User: The target is the DUF1330 domain-containing protein from Gordonia rubripertincta.

Target sequence: MSIYFIAIIHSVHNAEMQAEYGRLAIPHLATTEAEQLAAALAKTGEAGRIYELNPSLVDYGIQPLEMLEGDVAEGMSLIKFPNRKAFEDWYYSDEYKEALAVRLQGSNVQAFVVEGTD

Starting binder: DDDDDDDDDDDDDEREIRKLDRLEERLERFQDRLIEKYENGEISRKLFLFVLMGIQMSLFAIAYPKNSLLDMEQVYELVKEYLEELEEMVD

The predicted pose of the binder on its target:
């Protein structure tokens, strides 16, 4: 049963702490069975400035968020794990616990998981 | 001192800005290498997307340091260490 980890980035108030989170979390995620299915940033605000810095991002599938309704988000990530054990081994690890403490200093994120229907 | 500021930080700031500019150039060159490897089938889509996002987080931290807990030297060291880790994942 696949597990889908979803993060909604509402704001980034400290970009260097967000980068430090990335430094701690991304290499760790790369060693797992996680698969990033989608990633998007807002076209406006601080997150949207990334598209100004690197206009070619859209060529490689990192498309701007299309907001339809509700509160504005600055970004999102959708990550698939093959099973609940794979997700829990990552999320509750000491490595991710350290990264999460850093992320909380840099961004306001709503994160949750859902089981797939497979 | 032909600057309007008699601040003795000007030379140090200029040096730190040049270091950050060079680091940005290194990140951009690494991104080009990453893209080439991906387009040639040398790395998986999984690795490509994770590393590409790490590059973007790094570029943003360099370009838009607002309300920072860190000064420019600390930002440089943080991003440089991150870049080195990303390069190890790919090379």
């Amino acid at each position: 049963m696949s597990i889908y980890f979803i993060a909604i980035i509402h704001s980034v108030h400290n970009a260097e702490m967000q980068a430090e989170y990335g430094r701690l979390a991304i290499p760790h995620l790369a060693t797992t069975e996680a698969e990033q299915l989608a990633a998007a940033l807002a076209k406006t605000g601080e997150a949207g400035r990334i598209y100004e810095l690197n206009p070619s991002l859209v060529d490689y599938g990192i498309q701007p968020l299309e907001m339809l309704e509700g509160d504005v988000a600055e970004g999102m990530s959708l990550i698939k794990f093959p099973n609940r054990k794979a997700f829990e081994d990552w999320y509750y690890s000491d490595e991710y616990k350290e990264a999460l403490a850093v992320r909380l200093q840099g961004s306001n994120v709503q994160a949750f998981v859902v089981e797939g229907t497979d | 001192d032909d600057d309007d500021d008699d601040d003795d930080d000007d030379d140090d700031d200029e040096r730190e800005i040049r270091k950050l500019d060079r680091l940005e150039e290194r990140l951009e060159r690494f991104q080009d290498r990453l893209i080439e490897k991906y387009e040639n089938g040398e790395i998986s889509r999984k690795l490509f997307l994770f590393v590409l996002m790490g590059i973007q987080m790094s570029l943003f931290a360099i370009a838009y340091p607002k309300n920072s807990l860190l000064d420019m030297e600390q930002v440089y060291e943080l991003v440089k260490e991150y870049l080195e880790e990303l390069e190890e994942m790919v090379d």

Advisor: Every structure and effect discussed here rests on a computer model's assessment of the interface, not on measurement.

User: Is the binder with phenylalanine in place of Ile35 and methionine in place of Leu69 predicted to bind worse than the starting design?

Advisor: Yes, it is predicted to be worse, so the start remains the reference. Ile35, in the binder's first helix, rests against target Tyr60, while Leu69, in its loop, meets target Met17. The variant has no reliable pose, so the contacts cannot explain the loss.

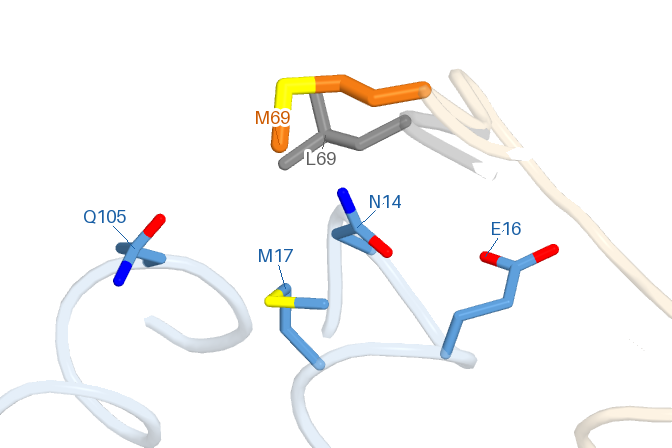
Methionine in place of Leu69 near target Glu16 and Met17, with the old side chain gray, the new one orange and target residues blue. Dashes in these pictures mark polar contacts in a single prediction; the discussion ignores those that don't recur across predictions.

User: What is the expected effect of methionine in place of Glu39 and tyrosine in place of Phe60?

Advisor: Essentially none, and the reference stays. Methionine gives up the first helix's hydrogen bond from Glu39 to target Tyr60. In the second helix, the new tyrosine keeps target Ala15 and Glu46, trading Ile50 for Val12 and Ala47. Both substitutions may be tolerated, or they may offset each other.

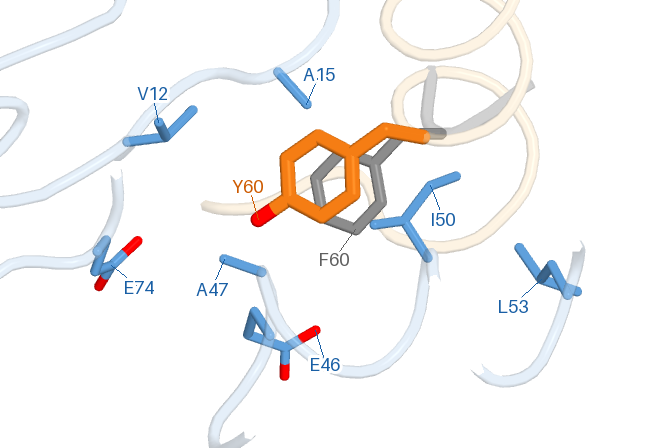
Tyrosine in place of Phe60, with target Val12, Ala15, Glu46, Ala47 and Ile50.

User: Could tyrosine in place of Glu39 and arginine in place of Lys66 cost the binder some grip?

Advisor: No, the predicted grip stays as before, as does the reference. Tyrosine lies against target Tyr60 without glutamate's hydrogen bond, again suggesting that bond is dispensable. Lys66, in the loop, only grazes target His13 and Glu46, and arginine finds no lasting partner.

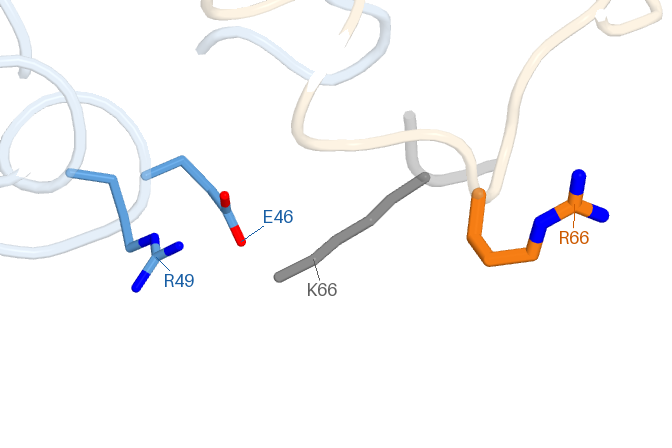
Arginine in place of Lys66, near target Glu46 and Arg49.

User: What do serine in place of Ala61 and lysine in place of Leu70 do to affinity?

Advisor: They lower predicted affinity and are dropped. Ala61, in the second helix, brushes target Ala15, Glu16 and Ala19, while Leu70, in the loop, lies on target Glu16 and Met17. Both replacements are more polar, but without a trustworthy pose the cause is unclear.

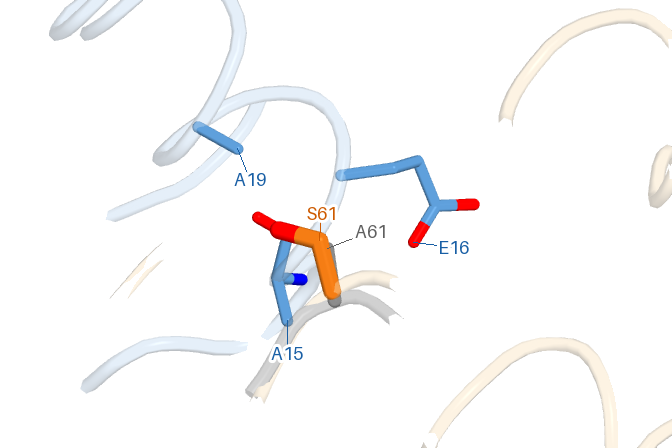
Serine in place of Ala61, overlaid on the reference pose beside target Ala15, Glu16 and Ala19.

User: Are tryptophan in place of Phe50 and isoleucine in place of Leu59 harmful or helpful to the complex?

Advisor: Very helpful in the prediction, and this becomes the reference. Both sit in the second helix. Tryptophan keeps phenylalanine's contacts with target Ile26, Leu29, Ala30 and Gln36, and its larger ring also reaches Ala34 and Ile79. Isoleucine meets target Ile50 and Asn54, where leucine had no steady partner. The binder's loop also gains backbone hydrogen bonds to target Asn14 and Glu16. Fuller nonpolar packing plausibly helps, though neither substitution can take sole credit.

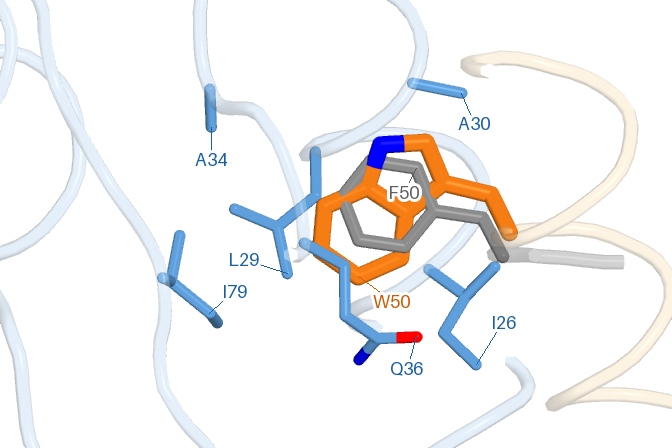
Tryptophan in place of Phe50, among target Ile26, Leu29, Ala30, Ala34, Gln36 and Ile79.

User: Is a variant with phenylalanine in place of Trp50 and valine in place of Leu78 predicted to bind worse than this reference?

Advisor: Yes, far worse, so it is set aside. Phenylalanine loses target Ala34 and Ile79, and the binder's Ile59 slips off target Ile50. In the third helix, valine touches target Ala19 and Glu20, whereas leucine touched Glu16. The reversal at position 50 may matter, but it is not isolated.

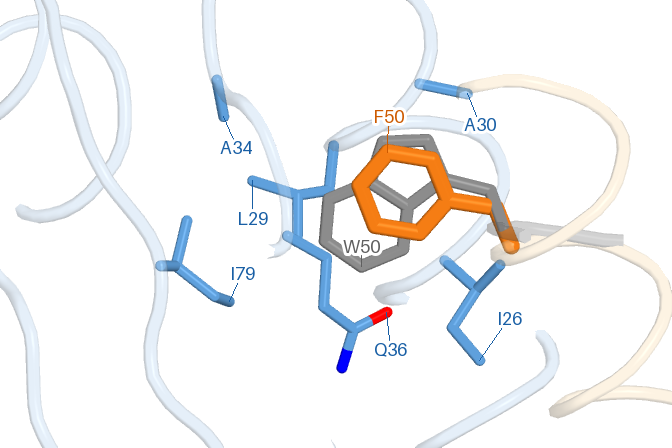
Phenylalanine in place of Trp50, with target Ile26, Leu29, Ala30, Ala34, Gln36 and Ile79.

User: What should I expect from histidine in place of both Phe48 and Met53?

Advisor: Binding is expected to fall sharply, and the reference stands. In the second helix, Phe48 lies against target Tyr60, and Met53 against target Ala39 and Ile62. Polar histidines may suit these greasy contacts poorly, although no dependable pose emerges to show it.

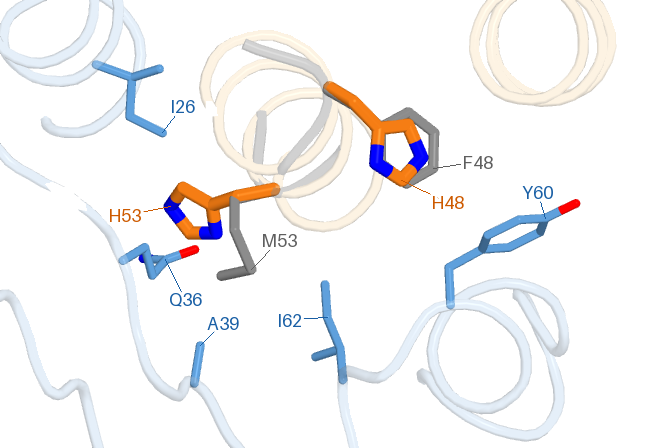
Histidine in place of Phe48 and Met53, overlaid on the reference pose near target Ala39, Tyr60 and Ile62.

User: Could leucine in place of Trp50 and glutamine in place of Leu70 loosen the grip?

Advisor: No, the modelled grip is about the same, and the reference is kept. Leucine covers only target Ile26, Leu29 and Ala30, and glutamine loses Leu70's hold on target Glu16. The binder's Lys46 gains hydrogen bonds to the target backbone at Leu29 and Ala34, perhaps compensating. Since a smaller residue copes here, size at position 50 cannot alone explain the earlier loss with phenylalanine.

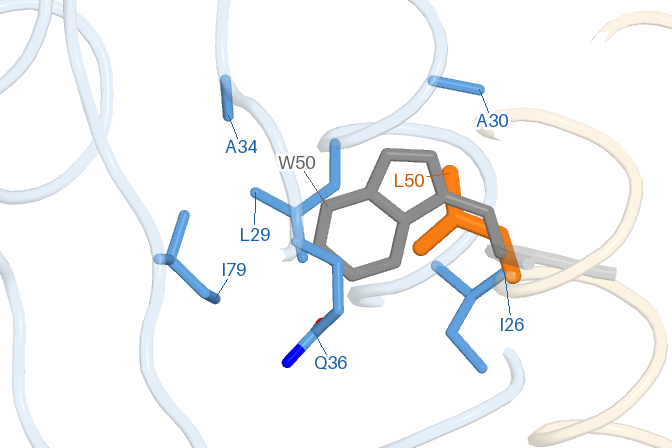
Leucine in place of Trp50, with target Ile26, Leu29, Ala30, Ala34, Gln36 and Ile79.

User: How does affinity respond to methionine in place of Phe48 and alanine in place of Met53?

Advisor: Predicted affinity drops steeply, so neither is kept. Methionine fails to hold target Tyr60, and alanine touches that tyrosine instead of target Ala39 and Ile62. The binder's Tyr38 also loses the tyrosine. Both steps altering this pair fare badly, suggesting that at least one position needs its original nonpolar bulk.

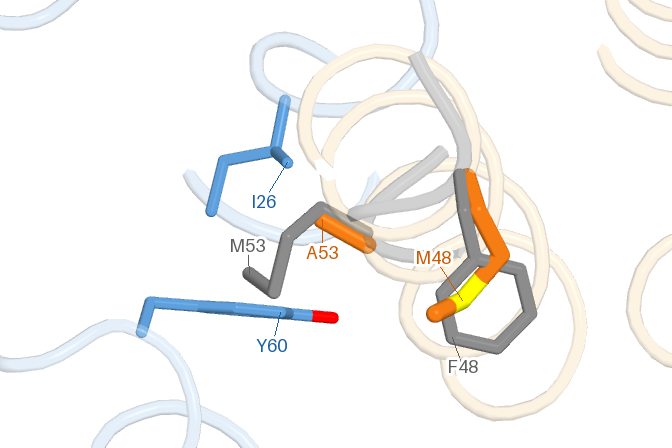
Methionine in place of Phe48 and alanine in place of Met53 near target Ile26 and Tyr60, with the old binder overlaid on the new pose.

User: Do lysine in place of Ala61 and threonine in place of Ala63 harm or help?

Advisor: They are predicted to do great harm and are discarded. These second-helix alanines only skim the target, Ala61 at its Ala15, Glu16 and Ala19, and Ala63 at its Leu53. Larger side chains may not fit, but the pose is too uncertain to tell.

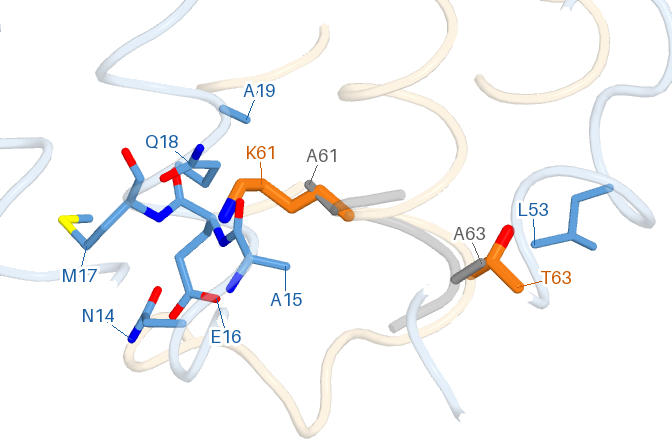
Lysine in place of Ala61 and threonine in place of Ala63, overlaid on the reference pose near target Ala15, Glu16, Ala19 and Leu53.

User: Would threonine in place of Tyr82 and tyrosine in place of Glu85 make a worse binder?

Advisor: Yes, a far worse one by prediction, leaving the reference unchanged. In the third helix, Tyr82 covers target Ala19, Gly22 and Arg23 and hydrogen bonds to the Gly22 backbone. Threonine keeps only Arg23. The new tyrosine touches target Arg23 and Pro27 but cannot form Glu85's salt bridge to the arginine. Glycine leaves room for a ring against the target helix, which short threonine probably cannot fill.

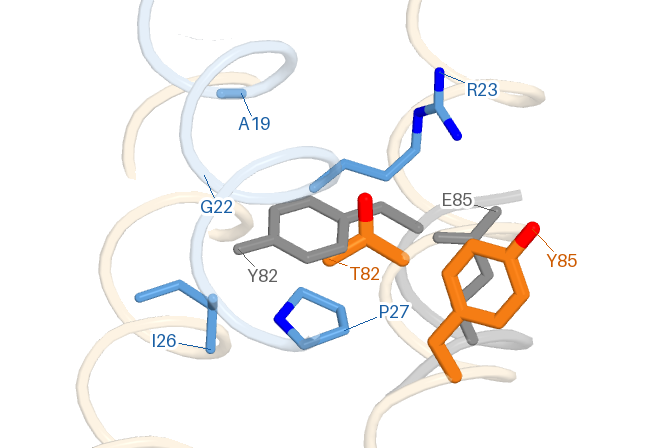
Threonine in place of Tyr82 and tyrosine in place of Glu85, with target Ala19, Gly22, Arg23 and Pro27.

User: What is the expected effect of serine in place of Ala61 and lysine in place of Tyr64?

Advisor: Weaker binding is expected, so the reference holds. Serine makes only glancing contact, as alanine did. In the loop, Tyr64 leans on target Glu46, which lysine merely grazes despite its opposite charge. The binder's Phe60 also loses target Ala15. Every variant replacing Ala61 has lost ground, though always with a second substitution.

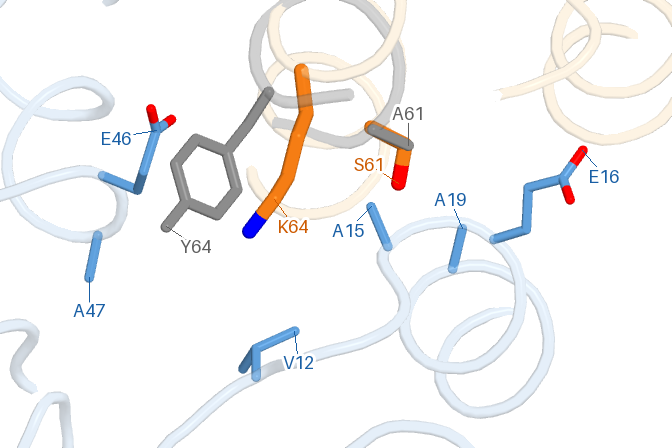
Serine in place of Ala61 and lysine in place of Tyr64, near target Ala15, Ala19 and Glu46.

User: Could arginine in place of Asn67 and phenylalanine in place of Tyr82 weaken the hold?

Advisor: No, the predicted hold tightens greatly, making this the new reference. Arginine, in the loop, only brushes target Glu16, and Asn67's backbone hydrogen bond to target Asn14 disappears. Phenylalanine stays on target Gly22 and Arg23 without tyrosine's hydrogen bond, while the binder's Leu69 gains target Met17. The ring seems to matter more than its hydroxyl, but these contacts do not explain so large a gain.

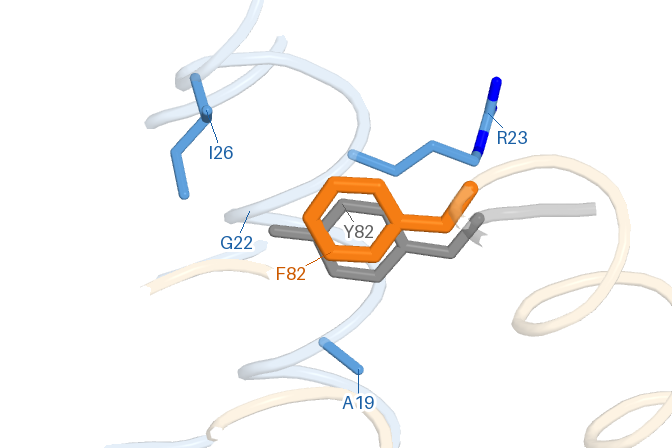
Phenylalanine in place of Tyr82, beside target Ala19, Gly22 and Arg23.

User: What do glutamine in place of Leu47 and methionine in place of Gln56 do to affinity?

Advisor: They lower the computed affinity and are not adopted. Both lie in the second helix, where position 47 has no steady target partner either way. Methionine keeps target Leu57 but exchanges Ile50 for Leu41. The binder's Leu69 and Leu70 leave target Met17, and its Asp71 approaches the like-charged target Glu16, so a displaced loop may contribute.

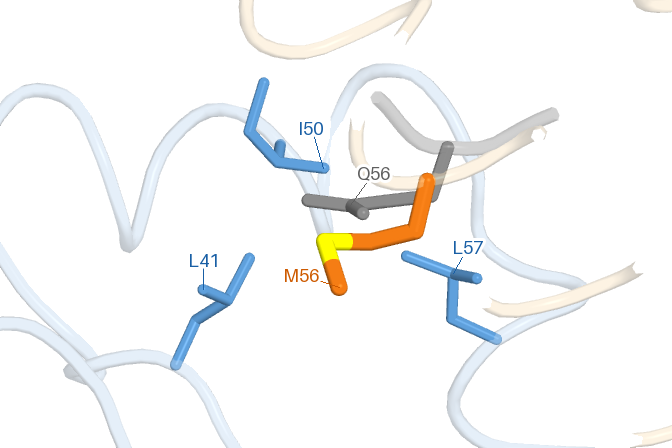
Methionine in place of Gln56, with target Leu41, Ile50 and Leu57.

User: Is leucine in place of both Glu28 and Tyr64 harmful or helpful?

Advisor: Harmful in the model, so the reference stays. Leu28, in the first helix, just reaches target Asn54. Leu64 sits more closely on target Ala15 and Glu46 than tyrosine does. However, the binder's loop leaves target Met17, and its Trp50 loses a hydrogen bond to the backbone of target Ala34, which may outweigh the local gain.

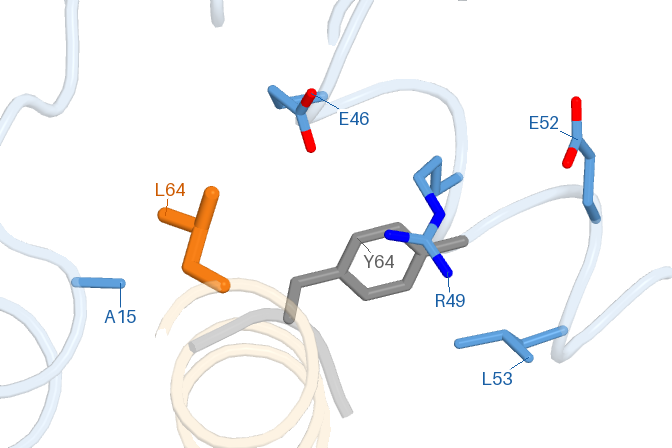
Leucine in place of Tyr64, near target Ala15 and Glu46.

User: Is the variant with phenylalanine in place of Glu39 and tyrosine in place of Glu81 worse than the reference?

Advisor: Yes, it is predicted to be worse and is dropped. Phenylalanine touches target Tyr60 without a hydrogen bond, and tyrosine, in the third helix, touches target Arg23 without a salt bridge. Earlier replacements of Glu39 were tolerated, which points tentatively to the lost charge at position 81, though Trp50's hydrogen bond also goes.

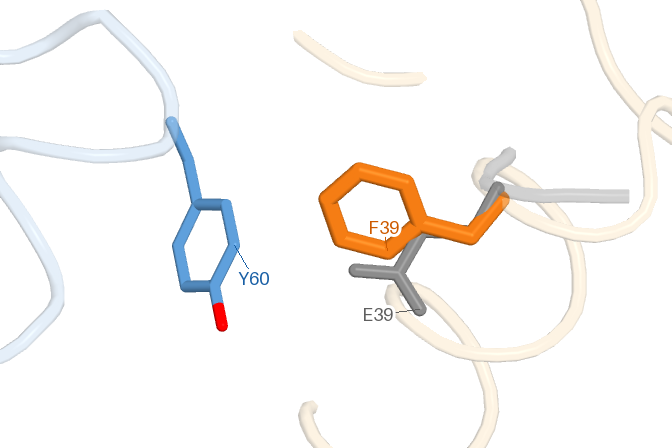
Phenylalanine in place of Glu39, beside target Tyr60.

User: What should I expect from leucine in place of Tyr64 with tyrosine in place of Leu83?

Advisor: Binding is expected to diminish, so the reference remains. Leucine rests on target Glu46, while position 83, in the third helix, stays clear of the target. The binder's Lys66 gains a salt bridge to that glutamate, but its Phe60 loses contact there. Trp50's hydrogen bond and Leu69's contact with target Met17 vanish again, possibly costing more than the bridge supplies.

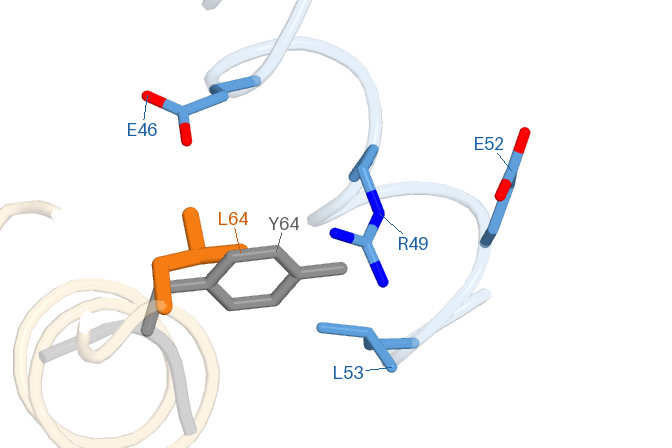
Leucine in place of Tyr64, with target Glu46, Arg49 and Leu53.

User: Could leucine in place of Tyr64 with valine in place of Leu78 cost some grip?

Advisor: No, the predicted grip is roughly unchanged, and the reference is retained. Leucine contacts target Val12, Ala15 and Glu46, and valine adds target Glu16 to Ala19 and Glu20. The binder's Leu69 again leaves target Met17, so that loss is not always costly. Both substitutions appeared in poorer variants, suggesting their effects depend on what accompanies them.

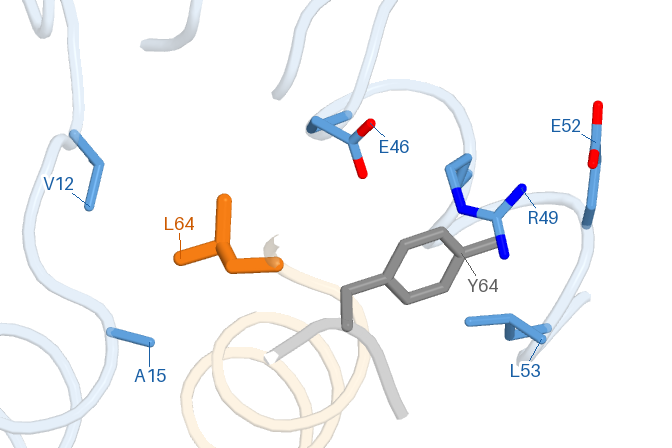
Leucine in place of Tyr64, near target Val12, Ala15 and Glu46.

User: What do asparagine in place of Asp71 and isoleucine in place of Glu85 do to affinity?

Advisor: Nothing meaningful; predicted affinity holds steady, and neither is adopted. Asparagine, in the loop, barely reaches target Glu16. Isoleucine keeps target Pro27 and adds Arg23. Glu85 has no salt bridge in this reference, so its charge is probably expendable.

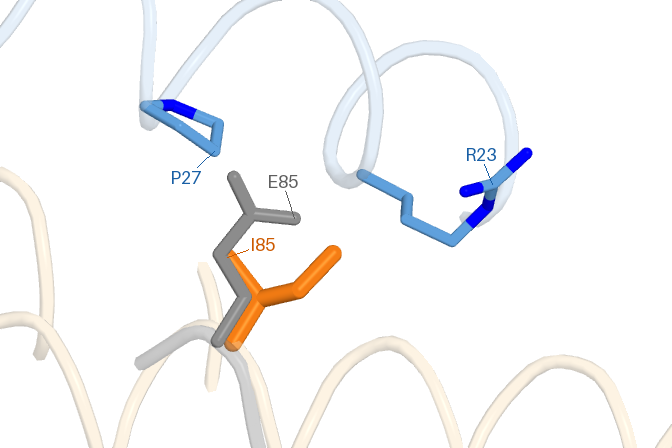
Isoleucine in place of Glu85, with target Arg23 and Pro27.

User: Which design is best overall?

Advisor: The current reference, carrying Trp50, Ile59, Arg67 and Phe82. It is predicted to bind far better than the start, with a confidently modelled interface.

Final sequence: DDDDDDDDDDDDDEREIRKLDRLEERLERFQDRLIEKYENGEISRKLFLWVLMGIQMSIFAIAYPKRSLLDMEQVYELVKEFLEELEEMVD

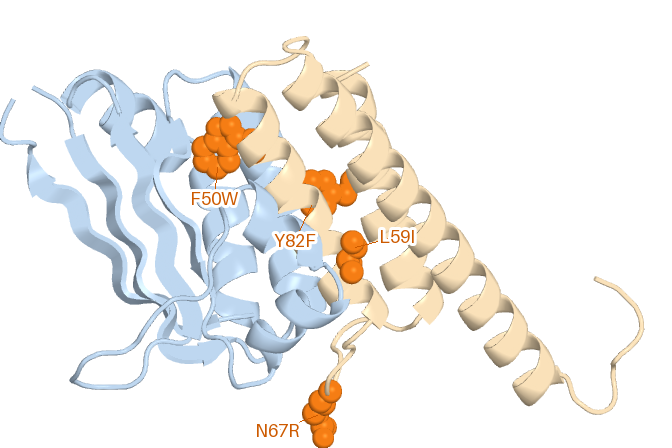
The final complex, with the target pale blue, the binder pale orange and the side chains that differ from the start as orange spheres.

User: What does this target want from a binder?

Advisor: The predictions favor a largely nonpolar second helix. The binder's Trp50 fills the patch around target Ile26, Leu29 and Ile79, although leucine serves in one combination. Its Ile59 and Phe60 cover target Ile50, its Phe48 meets target Tyr60, and its Met53 lies on target Ile26. In the third helix, they favor a ring at position 82 over target Gly22, and probably an acid at 81 facing target Arg23. Binder positions 39 and 85 appear more forgiving.

They disfavor shrinking positions 48 and 53 together or making both polar, replacing Ala61 with something larger or more polar, and putting a short side chain at 82. Because substitutions come in pairs, these single-position preferences remain inferences.